Biochemist: The target is phosphoribosylpyrophosphate synthetase from Bacteroidota: MVQYNDMVQALKDLRQRGYSMDFSLLPDCLYCASRSLKLKPEDFTVTETHRFESLDSSPDNNAVIYAISSNDSKNKGVLVDAYGTYAEEMTHEMAKKLSAT

The starting nanobody, numbered sequentially along its chain, is: QVQLQESGGGLVQAGGSLRLSCTTSGFIADIPVLSWFRQAPGEEREFVGEIDTILDKTRYADSVKGRFTISRDNAKNTFYLQMNSLKTEDTAVYYCAKNLAQRPGNTNLRFYDPWGQGTQVTVSS

Structure prediction before any mutation:
């Protein structure tokens, strides 16, 4: 498992390893606007999860980067979750998919 | 990797208007949320406003609400900050930045990359 010291370096390395799409979180899917692509929970796998905790222990400075691969292996990208407010805006299926990792 | 470049800054009298541009080297679709920040000398960068291009919604800091408007032109790969009724307190270097979380609501600076180089706005009394 690769460990990263900061988010910018993590995003650069993931991009070099093929995770080049930037996903936005919608309530029921991941969306990549540049590709007009939606991935439902059944369409993707979280292949890596990278957590970045603040040194001052403030929860609103925490972040998570998810490396995402579509199940057909044709689409790879990242989802960045800054301080975890996604859960209140997600369907049950999306929340389970992201928390299972 | 997207690059951002601001332009349109300058000297303006209080009460005047300026429009700043933020041009992206890639498609606007690669920047679902674009934010504007400003930094006065000796201060930290502060949030000004942002546009969520997926939901077509904008949000502003209280200090500029009603005076500043963010818009975009997809064909030109450009975002705009229209600044009206400028005050001397608006004097700062203005930056645009991509929100790494790709959703509105996060103003912590660590979550923005890349940043533009900045453009100076000076409001004289």
């Amino acid at each position: 498992m690769v460990q990263y010291n900061d988010m910018v370096q993590a995003l650069k390395d993931l991009r070099q390893r093929g995770y080049s799409m930037d996903f936005s979180l919608l309530p029921d899917c991941l969306y990549c606007a540049s590709r007009s692509l939606k991935l439902k929970p059944e369409d993707f796998t979280v292949t890596e999860t990278h957590r970045f905790e603040s040194l001052d222990s403030s929860p609103d400075n925490n972040a998570v980067i998810y490396a995402i691969s579509s199940n057909d292996s044709k689409n790879k990208g990242v989802l960045v979750d800054a301080y975890g407010t996604y859960a209140e805006e997600m369907t049950h299926e999306m929340a389970k998919k992201l928390s299972a990792t | 990797q997207v690059q951002l470049q601001e332009s349109g800054g300058g000297l303006v009298q209080a009460g005047g208007s300026l429009r700043l541009s933020c041009t992206t080297s890639g498609f606007i679709a690669d920047i679902p949320v674009l934010s504007w920040f400003r930094q006065a000398p000796g201060e930290e960068r502060e949030f000004v406003g942002e546009i969520d291009t997926i939901l077509d919604k904008t949000r502003y800091a209280d200090s500029v609400k009603g005076r500043f408007t963010i818009s975009r032109d997809n064909a030109k790969n450009t975002f705009y900050l229209q600044m009206n009724s400028l005050k001397t307190e608006d004097t700062a270097v203005y930056y645009c930045a991509k929100n790494l979380a790709q959703r509105p609501g996060n103003t912590n600076l660590r979550f923005y990359d890349p940043w533009g180089q900045g453009t100076q706005v000076t409001v004289s009394s």

Structural biologist: Every structure and effect here comes from comparing computed models, not from measurement.

Biochemist: The binder's R103, in CDR3, forms a salt bridge with target D81, hydrogen-bonds to T85 and rests against T85 and Y86. Is R to Y at position 103 a gain or a loss?

Structural biologist: A predicted loss. No reliable pose emerges, perhaps because tyrosine cannot replace the charge pairing.

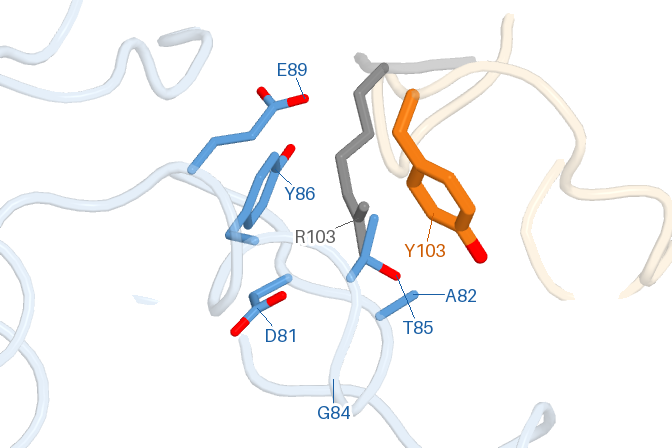
R to Y at position 103 is shown with the old side chain gray, the new one orange, and target residues including D81, T85 and Y86 blue. These views use one predicted model apiece and draw its polar contacts as dashes; the text counts only contacts that most of the models share.

Biochemist: F111 in CDR3 lies against target M7, N61 and A63. Would F to Y at position 111 make a stronger or weaker binder?

Structural biologist: Neither, as modelled, so the incumbent stays. Tyrosine keeps those contacts, reaches A82 and hydrogen-bonds to the backbone of D60, N61 and N62, without evident benefit.

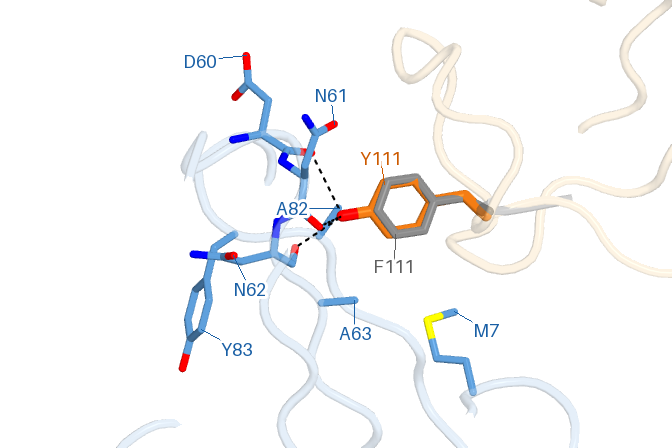
F to Y at position 111 is shown with target M7, D60, N61, N62 and A63.

Biochemist: D30 in CDR1 hydrogen-bonds to target S34. Should D to Y at position 30 be avoided?

Structural biologist: Yes, predicted binding drops. The pose becomes uncertain; a bulky ring may fit poorly beside that serine.

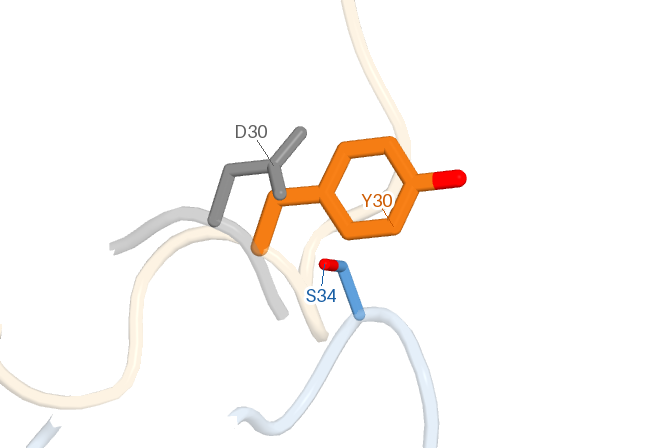
D to Y at position 30 is shown with target S34.

Biochemist: N106 in CDR3 touches target Y83. Would N to V at position 106 be a step backward?

Structural biologist: No, a predicted step forward, and it becomes the incumbent. Valine contacts both A82 and Y83, which probably suit its nonpolar surface. Binder N108 also gains a hydrogen bond to target D60.

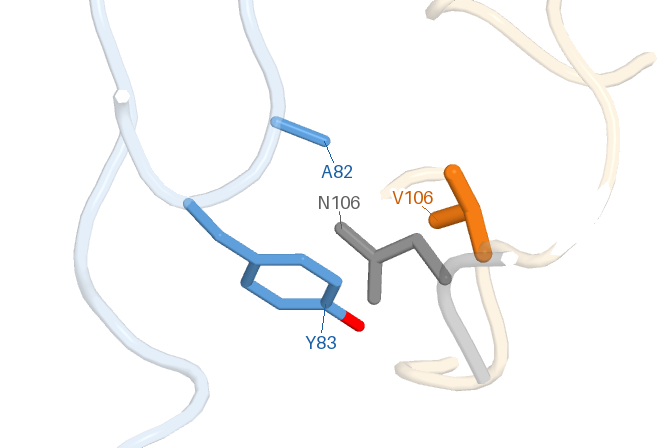
N to V at position 106 is shown with target A82 and Y83.

Biochemist: In CDR3, L100 touches target L11, while R110 lies against N61 and bonds to its backbone. Are L to V at position 100 and R to S at position 110 together a gain or a loss?

Structural biologist: A large predicted loss, with no dependable pose. The shorter side chains may not reach their partners, but I cannot apportion the blame.

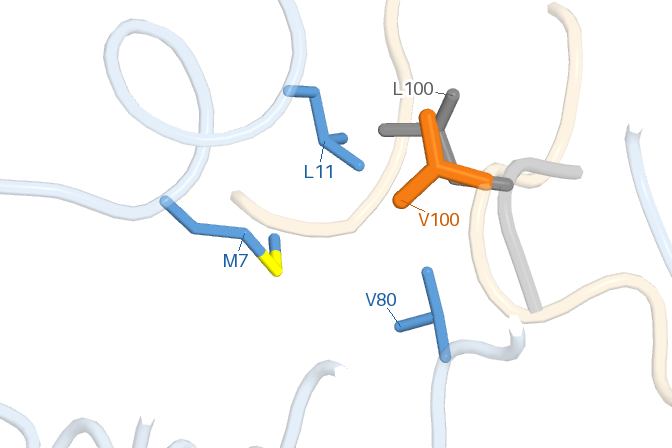
L to V at position 100 is shown with target M7, L11 and V80.

Biochemist: In CDR3, Q102 hydrogen-bonds to target S24 and the backbone of D22 and F23; N108 bonds to target D60 and Y83. Is binding stronger or weaker with Q to G at position 102 and N to S at position 108?

Structural biologist: Weaker, by prediction. Glycine makes only a backbone bond to S24, and serine just grazes Y83. The thinner hydrogen-bond network is a plausible cause.

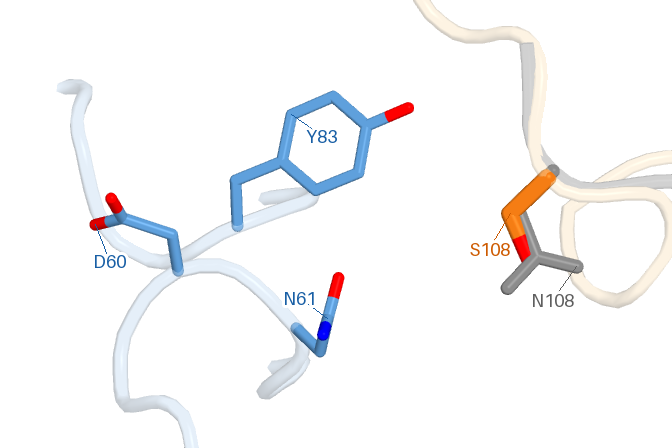
N to S at position 108 is shown with target D60, N61 and Y83.

Biochemist: The binder's F111 now sits against target M7, A63, A82 and Y83. Should F to V at position 111 be avoided?

Structural biologist: In this incumbent, yes: predicted binding drops sharply. No pose is trustworthy, suggesting that this design depends on the ring's broad nonpolar contact.

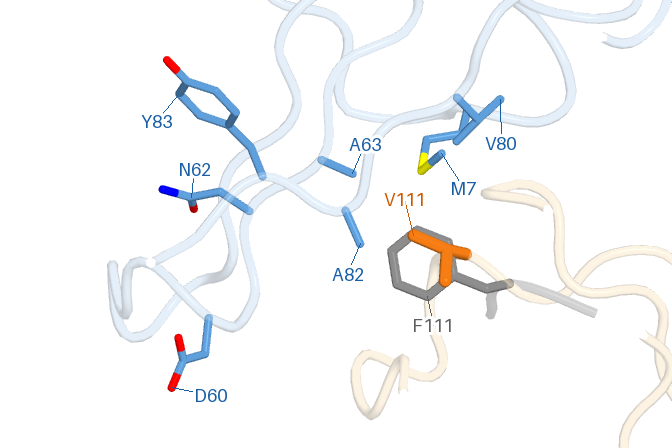
F to V at position 111 is shown with target M7, A63, A82 and Y83.

Biochemist: K98 in CDR3 forms a salt bridge with target D22. Would K to N at position 98 be a step backward, combined with F to Y at position 111 on that same nonpolar patch?

Structural biologist: Yes, modelled binding worsens greatly, and the pose is unresolved. I suspect the lost salt bridge, since tyrosine was tolerated earlier, but no design isolates the lysine replacement.

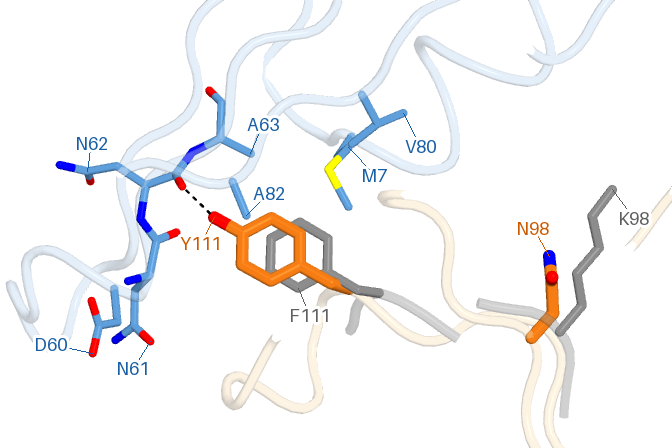
F to Y at position 111, paired with K to N at position 98, is shown with target M7, N61, A63 and A82.

Biochemist: The binder's Q102 still bonds to target D22, F23 and S24, and its N108 to D60 and Y83. Are Q to N at position 102 and N to G at position 108 a gain or a loss?

Structural biologist: A predicted gain, and both carry forward. Asparagine bonds to the D22 side chain and F23 backbone, while glycine keeps the backbone bond to Y83. The shorter amide may fit this polar edge better, though either replacement could be responsible.

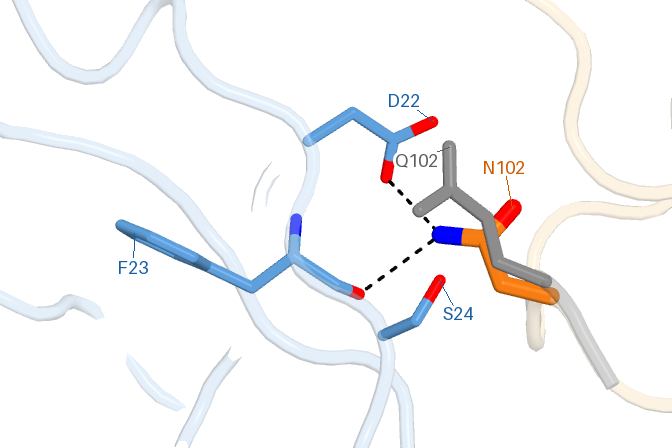
Q to N at position 102 is shown with target D22, F23 and S24.

Biochemist: The binder's R103 now pairs with target E89, bonds to T85 and touches Y86. Would R to V at position 103 strengthen or weaken binding?

Structural biologist: Weaken it, in the prediction. Valine only rests against T85, presumably lacking the reach and charge for the other contacts.

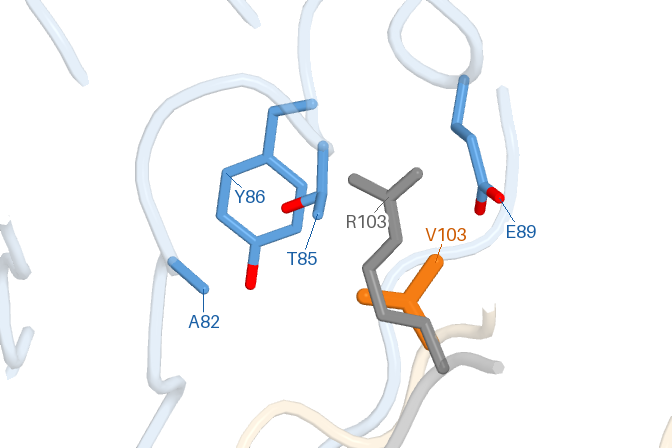
R to V at position 103 is shown with target T85, Y86 and E89.

Biochemist: L55 in CDR2 has no consistent partner, and D113 in CDR3 touches target V8. Should L to R at position 55 with D to M at position 113 be avoided?

Structural biologist: No, the pair boosts predicted binding and gives the new incumbent. Arginine hydrogen-bonds to the backbone of target L25, and methionine offers V8 a nonpolar neighbour instead of a charge. Either could outweigh the contacts lost with target L11, Y83 and Y86.

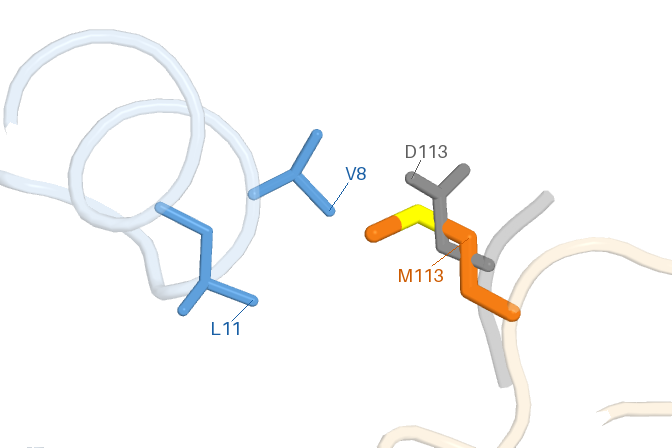
D to M at position 113 is shown with target V8 and L11.

Biochemist: P104 in CDR3 leans on target Y86. Would P to L at position 104 be a step backward?

Structural biologist: No, a computed step forward, and it is kept. Leucine finds no stable partner on the target, so the contacts don't explain this.

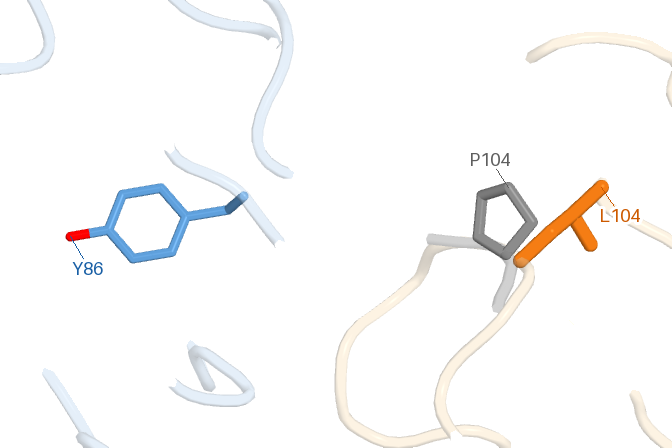
P to L at position 104 is shown with target Y86.

Biochemist: A101 in CDR3 only brushes target V80 and A82. Is A to L at position 101 a gain or a loss?

Structural biologist: A predicted wash, so alanine stays. Leucine settles against V80 and D81; apparently there is room, but little reward for filling it.

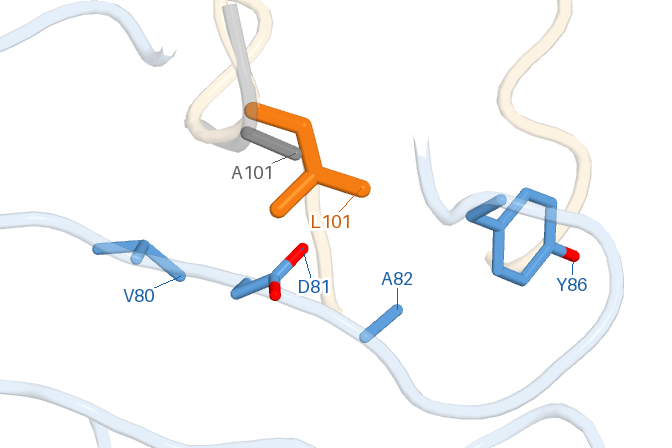
A to L at position 101 is shown with target V80, D81 and A82.

Biochemist: The binder's R103 now merely skims target A82, T85 and Y86. Would R to I at position 103 give a stronger or weaker binder?

Structural biologist: Comparable, as modelled, and arginine stays. Isoleucine lies against T85 and Y86. With no salt bridge here in this incumbent, there is probably less to lose.

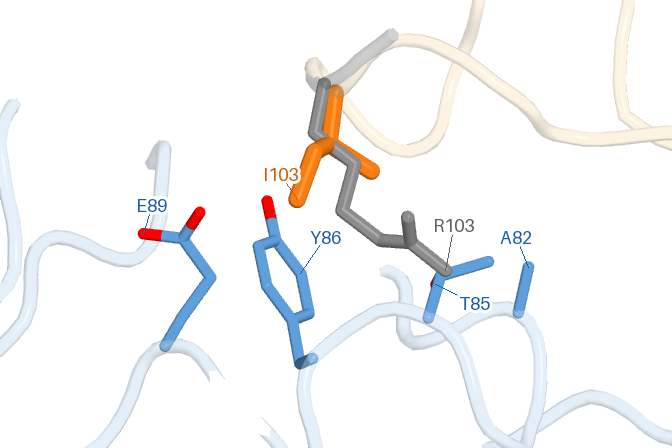
R to I at position 103 is shown with target A82, T85 and Y86.

Biochemist: The binder's F111 currently contacts target M7, N61, A63, V80 and A82. Should F to V at position 111 be avoided in this setting?

Structural biologist: Not necessarily; it is predicted to be neutral, though phenylalanine stays. Valine hardly reaches A63 and V80, but binder L109 and R110 gain backbone bonds to target N61, and R110 meets target F52. That adjustment may supply compensation the earlier design lacked.

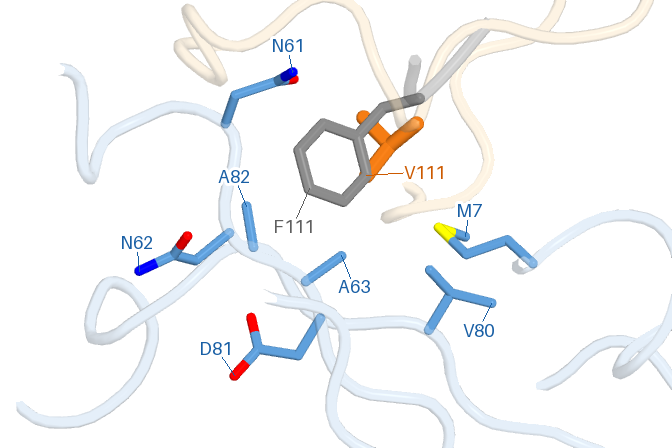
F to V at position 111 is shown with target M7, N61, A63, V80 and A82.

Biochemist: The binder's R55 bonds to target L25's backbone; its R110 touches M7 and N61 and bonds to the latter's backbone. Would R to L at position 55 with R to G at position 110 be a step backward?

Structural biologist: Yes, predicted binding worsens. Leucine has no lasting contact, and glycine scarcely reaches M7. Losing either arginine's hydrogen bond could account for it.

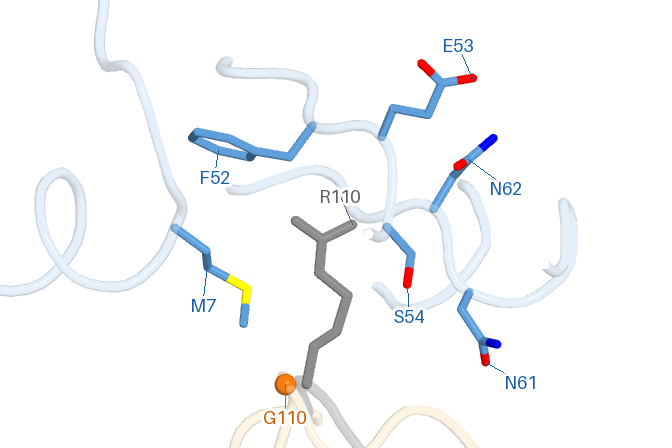
R to G at position 110 is shown with target M7, F52 and N61.

Biochemist: The binder's A101 brushes target V80 and A82, while its F111 covers the patch around A63. Are A to S at position 101 and F to V at position 111 a gain or a loss?

Structural biologist: Neither, by prediction, so the incumbent stands. Serine stays peripheral, valine touches A82, and the neighbouring backbone bonds to target N61 reappear, perhaps compensating again.

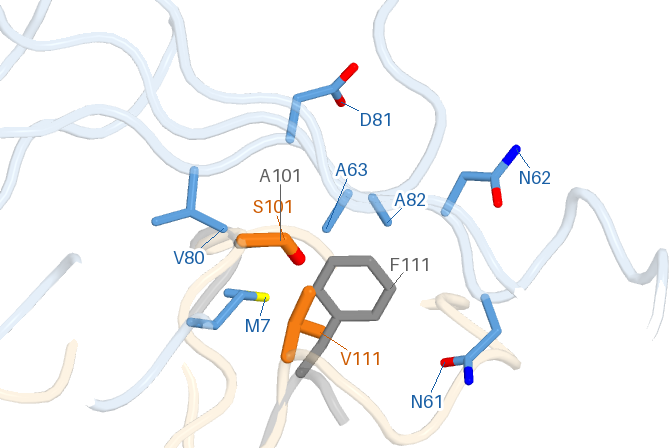
F to V at position 111 and A to S at position 101 are shown with target A63, V80 and A82.

Biochemist: The binder's R55 holds target L25's backbone, and its G108 lightly touches D60 and N61. Would R to E at position 55 with G to N at position 108 strengthen or weaken binding?

Structural biologist: Predicted binding is far weaker. Asparagine bonds to target D60, N61 and Y83, but glutamate finds no steady partner, and binder N102 loses its bond to target S24. Glutamate cannot donate arginine's hydrogen bond, which may matter, although the replacements aren't separated.

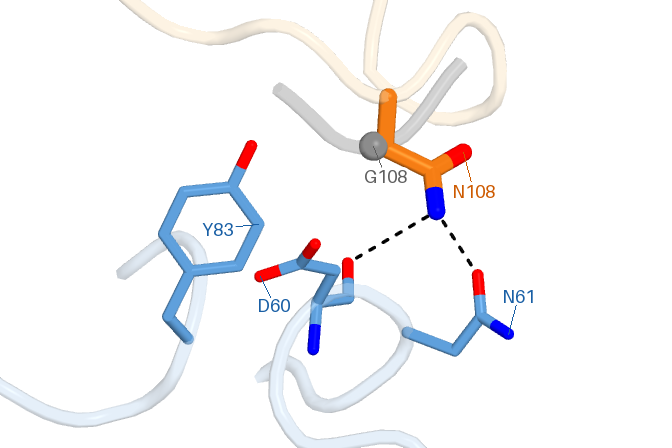
G to N at position 108 is shown with target D60, N61 and Y83.

Biochemist: Which design is best overall?

Structural biologist: The one carrying R55, N102, L104, V106, G108 and M113. It has a confidently modelled interface and is predicted to bind far better than the start: QVQLQESGGGLVQAGGSLRLSCTTSGFIADIPVLSWFRQAPGEEREFVGEIDTIRDKTRYADSVKGRFTISRDNAKNTFYLQMNSLKTEDTAVYYCAKNLANRLGVTGLRFYMPWGQGTQVTVSS

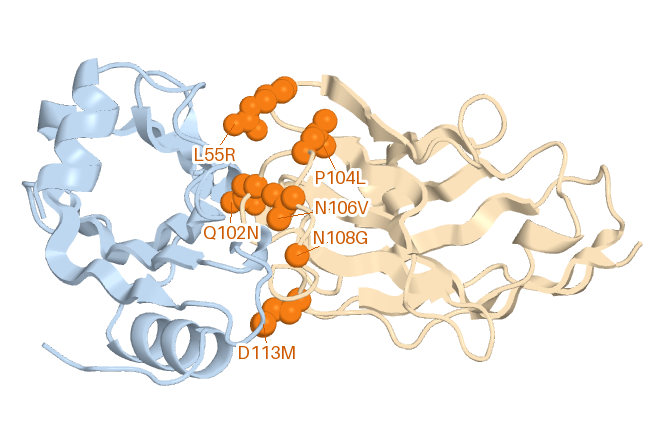
The final complex shows the target pale blue, the binder pale orange, and side chains that differ from the start as orange spheres.

Biochemist: What does this target want from a binder?

Structural biologist: The predictions favor nonpolar CDR3 side chains on nonpolar target surfaces: L100 on V80, V106 on A82, M113 on V8, and F111 among M7, A63, V80 and A82. Binder A29 and I54 add contacts around target A33.

They also favor hydrogen-bond donors at the polar sites: a positive K98 against target D22, the short amide of N102 along D22 to S24, and arginines at binder positions 55 and 110 reaching the backbone of target L25 and N61. Evidence for these, and for binder L100, G108 and M113, comes from paired replacements. Leucine at position 104 helps for reasons that remain unclear.

They argue against tyrosine at binder position 30 and, more tentatively, glutamate at 55, glycine at 102, or shortening 98, 100 or 110. Position 101 is tolerant. Replacing R103 looks costly when it holds a salt bridge, and shrinking F111 looks safe only when neighbouring contacts can compensate.